The target is the sulfur carrier protein ThiS from Chloroflexota: MSIIEIERCKQLILNVTINGELRQFSKEILLPELLKNLGVNERFIAIAYNGSVLRREEIGSVTLKDGDILELVRPVGGG

The starting binder is an antibody Fv, with a heavy chain (HC) and a light chain (LC): VH: QVQLQESGPGLVEPSGTLSLTCAVSGGSLRDGDILTWVRQTPGTGLEWIGEIYLDGSTYYNPSLKSRVTISVDKSKNQFSLKLSSVIAADTAAYYCARIVPTEEVKYYWGQGTLVTVSS VL: DIQMTQSPSSLSASVGDRVSITCRASQNVNKSLNWYQQKPGKAPKLLINAATTLQSGVPSRVSGSGSGTDFTLTISSLQSEDFATYYCQQIESTPVTFGQGTKVEIK

Modelled complex:
Amino acid sequence: MSIIEIERCKQLILNVTINGELRQFSKEILLPELLKNLGVNERFIAIAYNGSVLRREEIGSVTLKDGDILELVRPVGGG
Amino acid sequence: QVQLQESGPGLVEPSGTLSLTCAVSGGSLRDGDILTWVRQTPGTGLEWIGEIYLDGSTYYNPSLKSRVTISVDKSKNQFSLKLSSVIAADTAAYYCARIVPTEEVKYYWGQGTLVTVSS
Amino acid sequence: DIQMTQSPSSLSASVGDRVSITCRASQNVNKSLNWYQQKPGKAPKLLINAATTLQSGVPSRVSGSGSGTDFTLTISSLQSEDFATYYCQQIESTPVTFGQGTKVEIK
Repeated sequence: MSIIEIERCKQLILNVTINGELRQFSKEILLPELLKNLGVNERFIAIAYNGSVLRREEIGSVTLKDGDILELVRPVGGG
Repeated sequence: QVQLQESGPGLVEPSGTLSLTCAVSGGSLRDGDILTWVRQTPGTGLEWIGEIYLDGSTYYNPSLKSRVTISVDKSKNQFSLKLSSVIAADTAAYYCARIVPTEEVKYYWGQGTLVTVSS
Repeated sequence: DIQMTQSPSSLSASVGDRVSITCRASQNVNKSLNWYQQKPGKAPKLLINAATTLQSGVPSRVSGSGSGTDFTLTISSLQSEDFATYYCQQIESTPVTFGQGTKVEIK
């Protein structure tokens, strides 16, 4: 494997921290796709992306980048 | 006890606008709640119309998207449905529903209201 | 759109019978599948969310199973209050869609 091929492979590996746990991906991934892979229904959670809470309409436009931090939190329920 | 109650005219003329309000009692609307409209006919069954979140995000059934508006008034603890340019096929029982995403997800439904589109 | 197909459309059963209703999704819905009971003139009542999670106040004779595309609602020993119409609903993606319903009638 050439140095160029090694660098291309590193470029394809994304490190994303999800609820404090590091996850690796071999390609760019949209946030809705990531949530589906995790078995998480986005309708029932709040999402903090790099410290900022996303609006529902923003979720579909997020492509995860290397070093991104996600917090997936169920909203506090009331009676 | 949380309760939902639909209100609005039960009869609408063709090409008019169907307008319903869902009043929520027994608890305030909360961030993360999903505020939903569903309709039902004996022939077509249950059909999801759309939903709104307190952050203002809306999602509509594509079959109705050009004619439907859902809105929320947090201060009145209410959300509403407007369906424009109605036709006979819009005759149905209309339900509002509130989904509270707690550990045990809770669903609250209104009793439903019949809306008839008659020429 | 994700189409939900229930089977059977209706069934006749006696008190004490075990009944099963199936629901098939046209696409993977993971576990984002609800079951409702509806009696005439009433709103649907949620029995099960997330394919298997029994709601508070729902008797333990009611259970749900499955994931992905194939789901089953089972009532292990039918009681008189269980005669109703049952609907599945997927909430994985919009538009949210329901099955056509299964009417459970007294034999």

Residues are numbered sequentially along each chain, not by an antibody convention. The site on ThiS includes the helical residues Lys36, Arg56 and Glu57, loop residues such as Asn41, Arg43, Phe44 and Arg55, and the C-terminal tail from Arg74 to Gly79. Residues marked HC or LC belong to the binder, and all others to the target. All structures and binding effects described here are computed, not measured.

The first step is LC S32K, in CDR-L1, where the serine hydrogen-bonds to Asn41. The variant is less likely to bind than the starting design, by the model, and cannot be placed reliably on the target. Lysine may be too long for the serine's bond, and it brings positive charge to a site already rich in it. The starting design remains the running best.

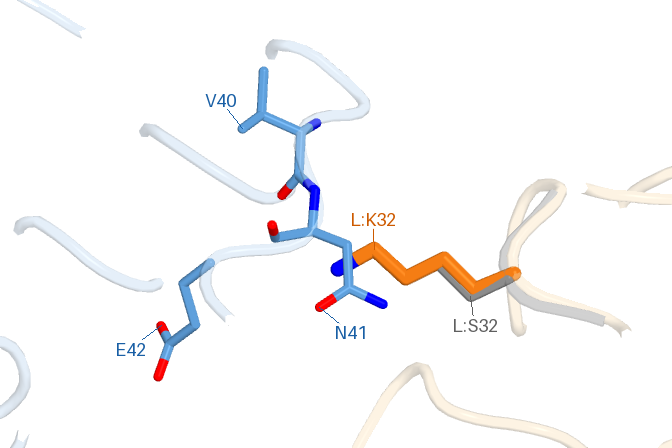
LC S32K laid onto the earlier pose near Val40, Asn41 and Glu42, with the old side chain gray, the new one orange and target residues blue. These views use one predicted model apiece and draw its polar contacts as dashes; the text follows the consensus of the predictions, so the two can differ.

HC R30G removes a CDR-H1 arginine that only grazes Gly77 and Gly78. Predicted affinity increases, and the substitution is carried forward. The glycine itself makes only light contact with Val76, Gly77 and Gly78, but its neighbors gain backbone-to-backbone hydrogen bonds: HC Ser28 with Gly79, and HC Asp31 and HC Gly32 with Val76. A smaller, more flexible residue probably lets the loop lie against the tail, whose glycines offer little but backbone to bind.

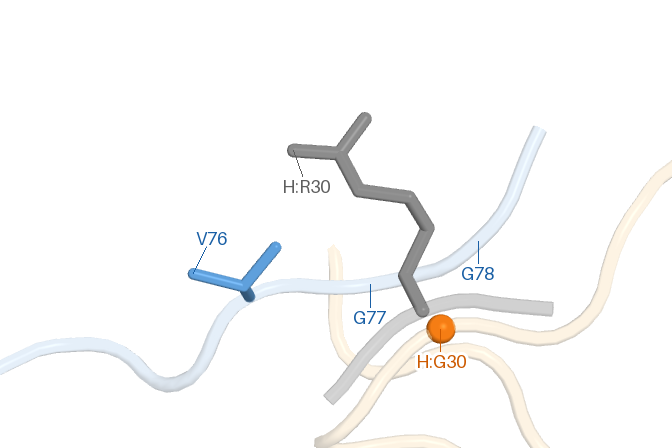
HC R30G beside Val76, Gly77 and Gly78.

The next step is HC D55G + HC Y107R. HC Asp55, in CDR-H2, bonds through its backbone to Arg55 and through its side chain to the backbone of Arg56, while HC Tyr107, in CDR-H3, brushes Phe44. The pair scores far below the running best in the prediction, with no dependable binding geometry. Both substitutions make the binder more positive against an arginine-rich surface, and glycine forfeits a side-chain bond, but their effects cannot be separated.

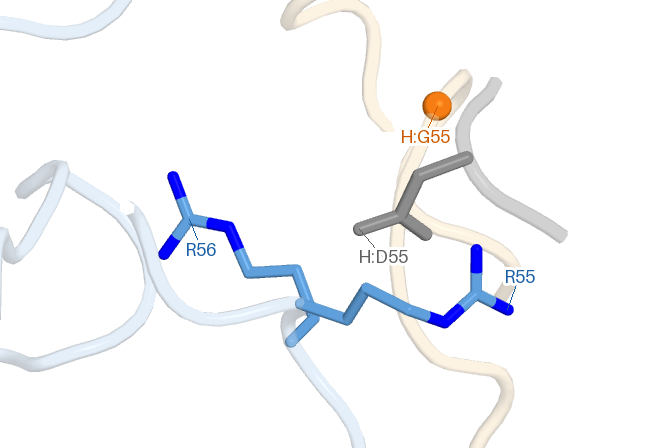
HC D55G laid onto the earlier pose, with Arg55 and Arg56.

In HC Y59N + LC E92Y, the CDR-H2 tyrosine being replaced rests against Arg56 and hydrogen-bonds to the backbone of Arg56 and Glu57. The CDR-L3 glutamate lies against Lys36. This variant comes out far behind in the prediction, and its placement is uncertain. Losing a ring at Arg56 or adding a bulky one at Lys36 could be responsible, and neither substitution is kept.

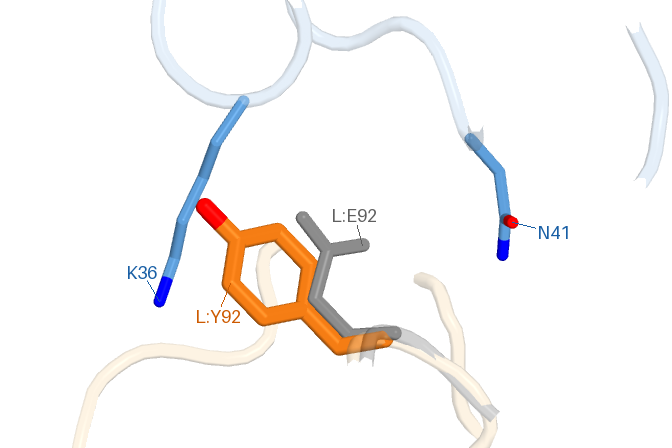
LC E92Y laid onto the earlier pose, with Lys36 and Asn41.

HC Y107N changes, on its own, the tyrosine at the edge of Phe44. Predicted affinity decreases sharply, and the model finds no convincing complex. So faint a contact does not explain the loss. The ring may instead support CDR-H3 or the pairing of the two chains, a role that the earlier arginine could also have disturbed.

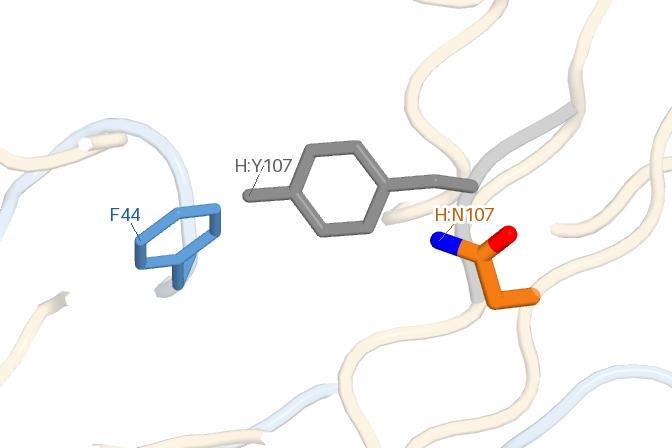
HC Y107N and the target's Phe44.

HC G32R puts a long side chain on the CDR-H1 glycine whose backbone now pairs with that of Val76. The substitution is expected to hurt greatly, and no trustworthy arrangement emerges. Backbone pairing requires a close approach, which probably leaves no room for arginine.

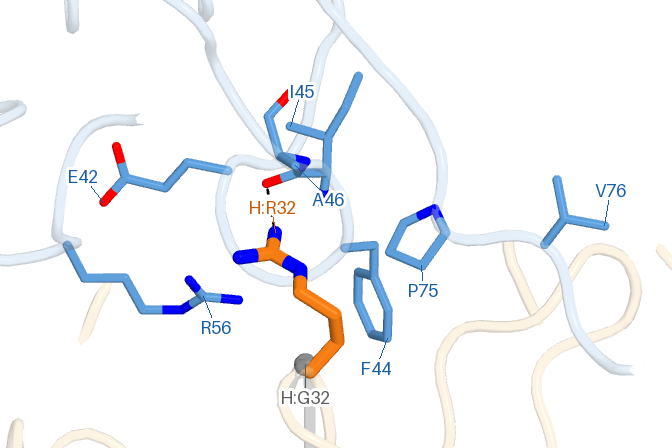
HC G32R among target residues including Phe44, Arg56, Pro75 and Val76.

HC D55P + LC N30S alters the aspartate bonded to Arg55 and Arg56, together with a CDR-L1 asparagine that hydrogen-bonds to the backbone of Lys36. By the model, the result is much less likely to bind, and its orientation is unresolved. Proline lacks both the carboxylate and a backbone NH, while serine may be too short to reach Lys36. Either could matter, since neither is tested alone.

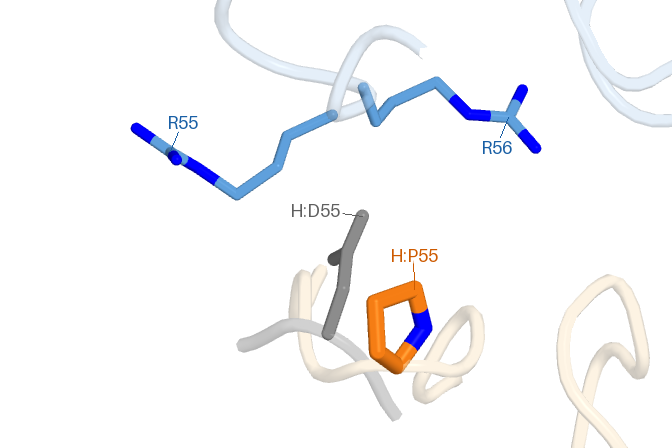
HC D55P next to Arg55 and Arg56.

HC G32V tries a shorter, uncharged side chain at the glycine paired with Val76. It falls far behind the running best in the prediction, without a well-defined complex. As valine and arginine both fare badly, charge is unlikely to be the whole explanation. The position seems to need either the small size of glycine or a backbone conformation that glycine adopts easily.

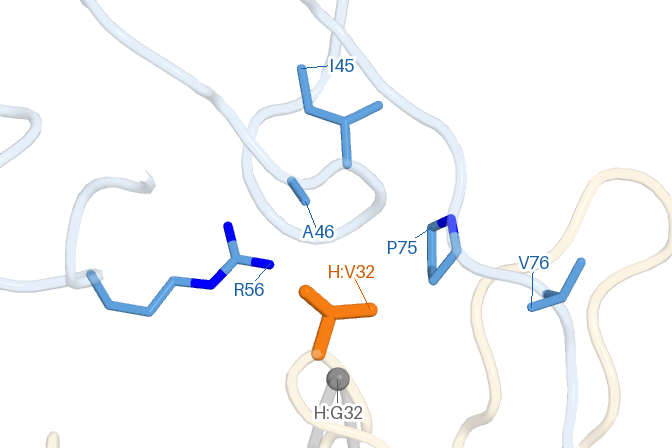
HC G32V with Ile45, Ala46, Arg56, Pro75 and Val76.

HC L29A shortens a CDR-H1 leucine that has only marginal contact with Gly78. Predicted affinity drops steeply, and the binder has no reliable position on ThiS. The target contacts do not account for this. A hydrophobic residue here commonly points into the antibody and anchors the loop, so alanine may loosen the segment that holds the tail.

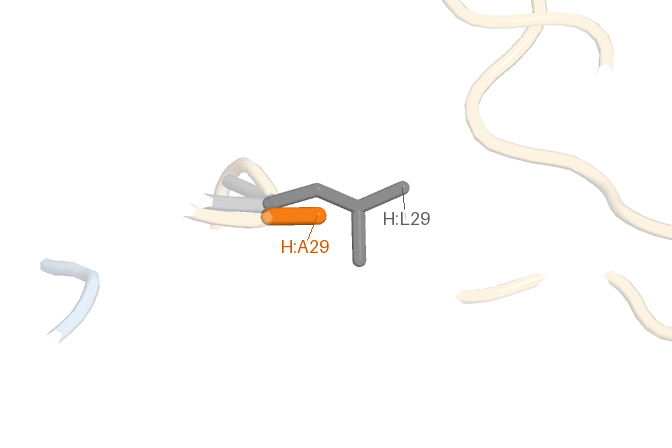
HC L29A, with no target residue close enough to be drawn.

HC S57H replaces a CDR-H2 serine that fits against Arg56 and Glu57 and hydrogen-bonds to their backbone. The variant scores far below the running best in the model, which cannot settle on how it docks. Histidine can form hydrogen bonds, but its ring is probably too large for a spot so near the target's main chain.

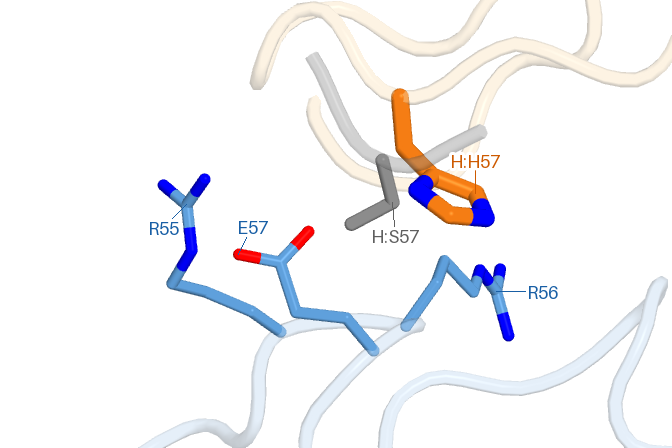
HC S57H beside Arg55, Arg56 and Glu57.

HC S57E offers a carboxylate in place of the same hydroxyl. This too is expected to hurt badly, and the modelled complex is unreliable. Although arginines are nearby, glutamate cannot donate a hydrogen bond as serine does, and it may be repelled by Glu57. Taken together, the two replacements suggest that a small hydroxyl side chain is what fits.

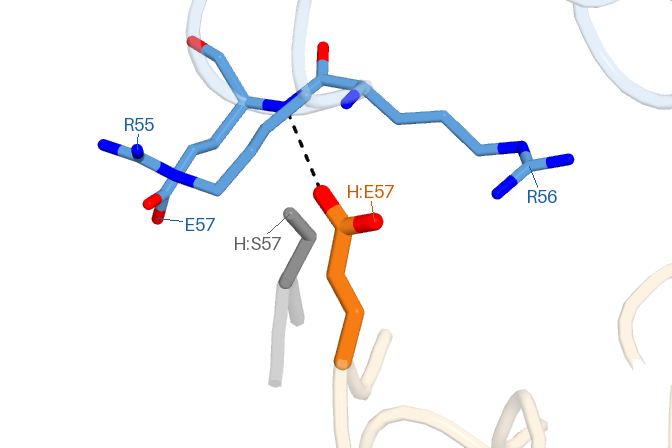
HC S57E beside Arg55, Arg56 and Glu57.

LC E92Q turns the glutamate lying against Lys36 into its neutral amide. The variant comes out ahead in the prediction and becomes the running best. Glutamine keeps the same contact, so the contacts do not show why it is preferred. The glutamate had no modelled salt bridge with the lysine, and an amide of similar shape may simply cost less to remove from water.

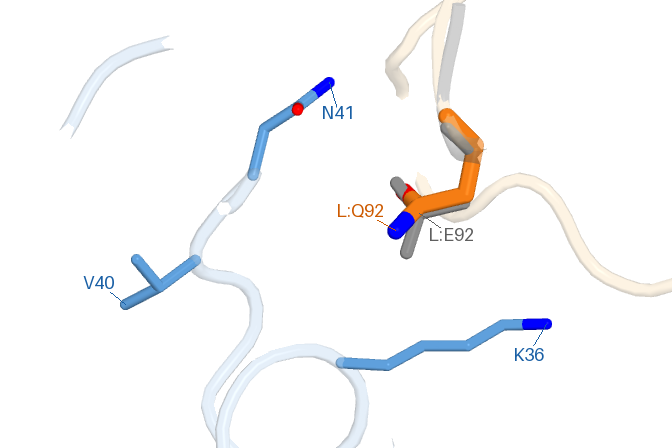
LC E92Q with Lys36, Val40 and Asn41.

HC P101D changes the CDR-H3 proline that sits against Pro75 and Gly77. The design is far less likely to bind, by the model, and no clear binding mode remains. Proline stiffens the loop and presents a nonpolar face to an uncharged part of the tail. Aspartate probably gives up both advantages.

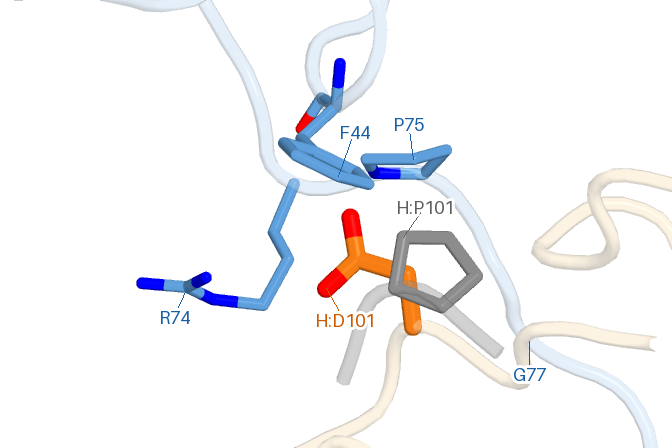
HC P101D laid onto the earlier pose, with Phe44, Arg74, Pro75 and Gly77.

HC Y59R returns to the tyrosine that, in the running best, leans on Arg56 and bonds to its backbone. Predicted affinity decreases greatly, and the docking becomes doubtful. An aromatic ring is a good partner for an arginine side chain, whereas a second arginine brings like charge. Loss of the ring is also a feature shared with the earlier asparagine variant.

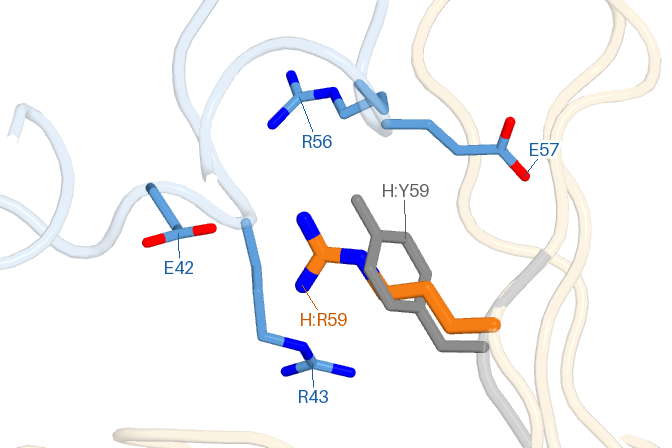
HC Y59R laid onto the earlier pose, with Glu42, Arg43, Arg56 and Glu57.

LC S32D + LC V96L combines a change at the serine bonded to Asn41 with one at a CDR-L3 valine that scarcely reaches Arg43. The pair scores above the running best in the prediction, and both substitutions are kept. LC Asp32 preserves the bond to Asn41 and also presses against it, while LC Leu96 now lies along Arg43. Some contacts drop out: HC Ile99 with Phe44, LC Asn28 with Lys36, and the backbone bond from LC Ile91 to Arg43. A short acidic residue plausibly suits this basic site better than lysine did, and leucine has more reach than valine, but neither can be credited alone.

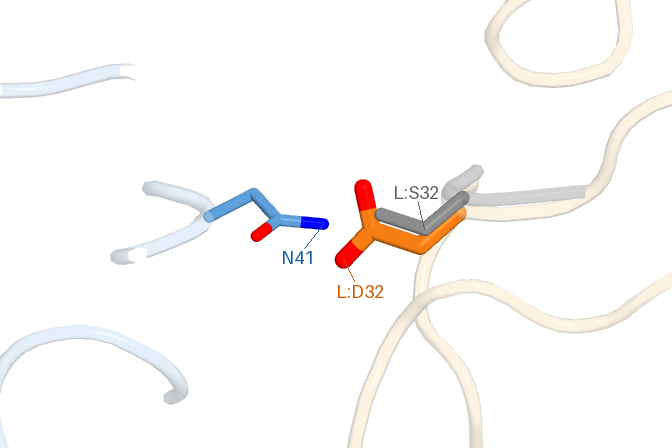
LC S32D and the target's Asn41.

LC I91D replaces a CDR-L3 isoleucine whose side chain meets Phe44 and whose backbone bonds to Asn41. The variant comes out about level in the prediction and is not adopted. Aspartate keeps both contacts, adding a side-chain hydrogen bond to Asn41 and a salt bridge with Arg43, and HC Asp55 gains contact with Arg56. However, HC Arg98 loses its bond to the Gly79 backbone, HC Pro101 leaves Pro75, and LC Asp32 loses its bond to Asn41. The gains and losses appear to cancel.

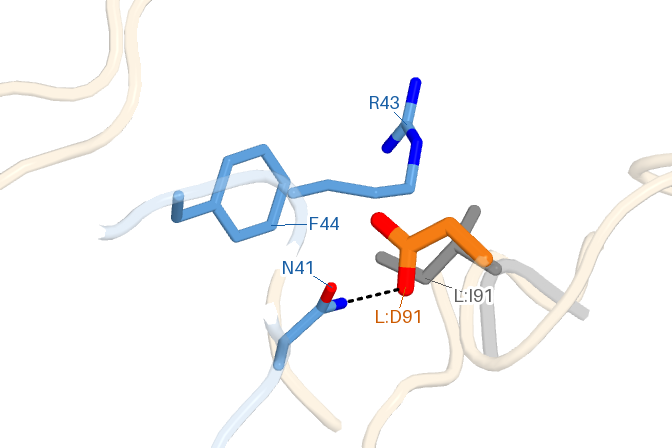
LC I91D with Asn41, Arg43 and Phe44.

HC Y59F removes only the hydroxyl from the tyrosine that contacts Arg56 and bonds to its backbone. The substitution is expected to help, and it joins the running best. Phenylalanine lies against both Arg56 and Glu57, and HC Ser57 picks up a hydrogen bond to the Arg56 backbone. The ring therefore seems to be the valuable part of this residue, with the neighboring serine able to supply the bond.

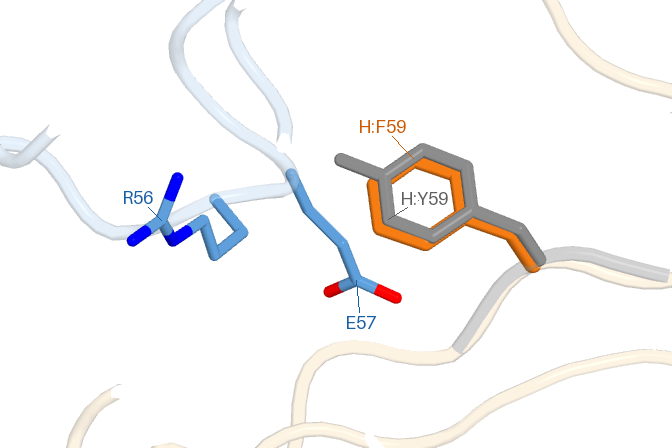
HC Y59F against Arg56 and Glu57.

LC I91D is then tried with HC Phe59 present, again replacing the isoleucine that touches Phe44 and Asn41. Predicted affinity is essentially unchanged, so the isoleucine stays. The aspartate makes the same added bonds to Asn41 and Arg43, and HC Pro101 gains contact with Phe44. This time, HC Ser28, HC Asp31 and HC Gly32 lose their backbone bonds to the tail. In both backgrounds the salt bridge comes with fewer tail contacts, which may be why it brings no net benefit.

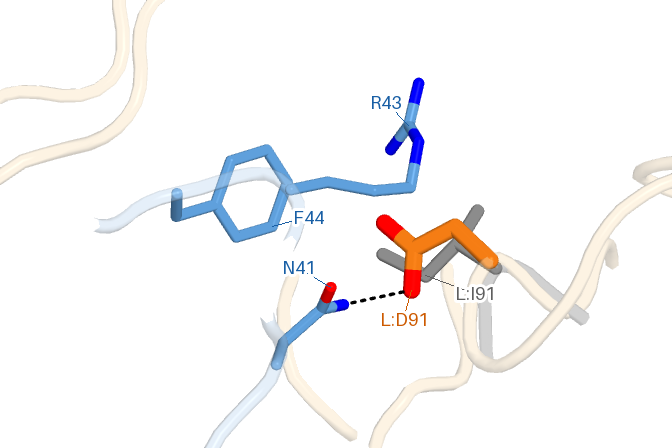
LC I91D in the HC Phe59 background, with Asn41, Arg43 and Phe44.

The best design overall carries HC R30G + HC Y59F + LC S32D + LC E92Q + LC V96L. It comes out far ahead of the starting design in the prediction, and its interface is modelled with confidence.

Its sequence is: VH: QVQLQESGPGLVEPSGTLSLTCAVSGGSLGDGDILTWVRQTPGTGLEWIGEIYLDGSTFYNPSLKSRVTISVDKSKNQFSLKLSSVIAADTAAYYCARIVPTEEVKYYWGQGTLVTVSS VL: DIQMTQSPSSLSASVGDRVSITCRASQNVNKDLNWYQQKPGKAPKLLINAATTLQSGVPSRVSGSGSGTDFTLTISSLQSEDFATYYCQQIQSTPLTFGQGTKVEIK

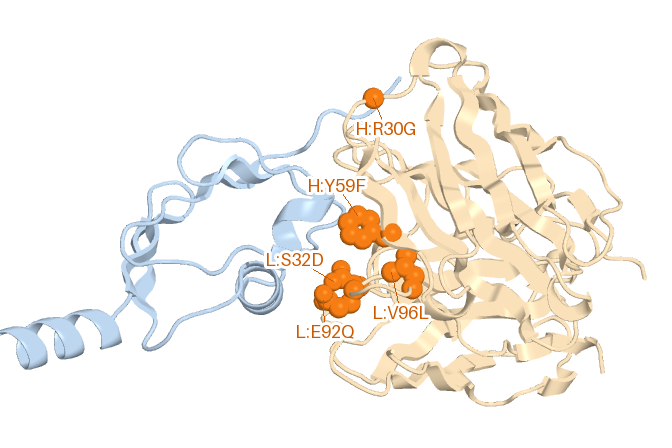
The final complex, with the target pale blue, the binder pale orange and side chains that differ from the start as orange spheres.

The predictions favor a binder that holds the ThiS tail largely by its backbone. That calls for glycine at HC 30 and HC 32, leucine at HC 29 as a likely loop anchor, and proline at HC 101 against Pro75 and Gly77. At Arg55, Arg56 and Glu57, they favor a small hydroxyl at HC 57 and an aromatic ring at HC 59, preferably phenylalanine. Aspartate at HC 55 also seems worth keeping, although it is changed only in pairs.

In the middle of the modelled site, Arg43 forms a salt bridge with HC Glu51, and hydrophobic side chains at HC 34, HC 99, LC 91 and LC 96 meet Arg43 or Phe44. A short polar residue at LC 32 serves Asn41, with aspartate favored in combination with LC Leu96, and a neutral amide at LC 92 suits Lys36. The predictions argue against added positive charge, against bulk where the binder approaches the target's backbone, and against trimming residues such as HC Leu29 and HC Tyr107 merely because they make little contact. They give no advantage to an extra salt bridge that comes at the expense of the tail.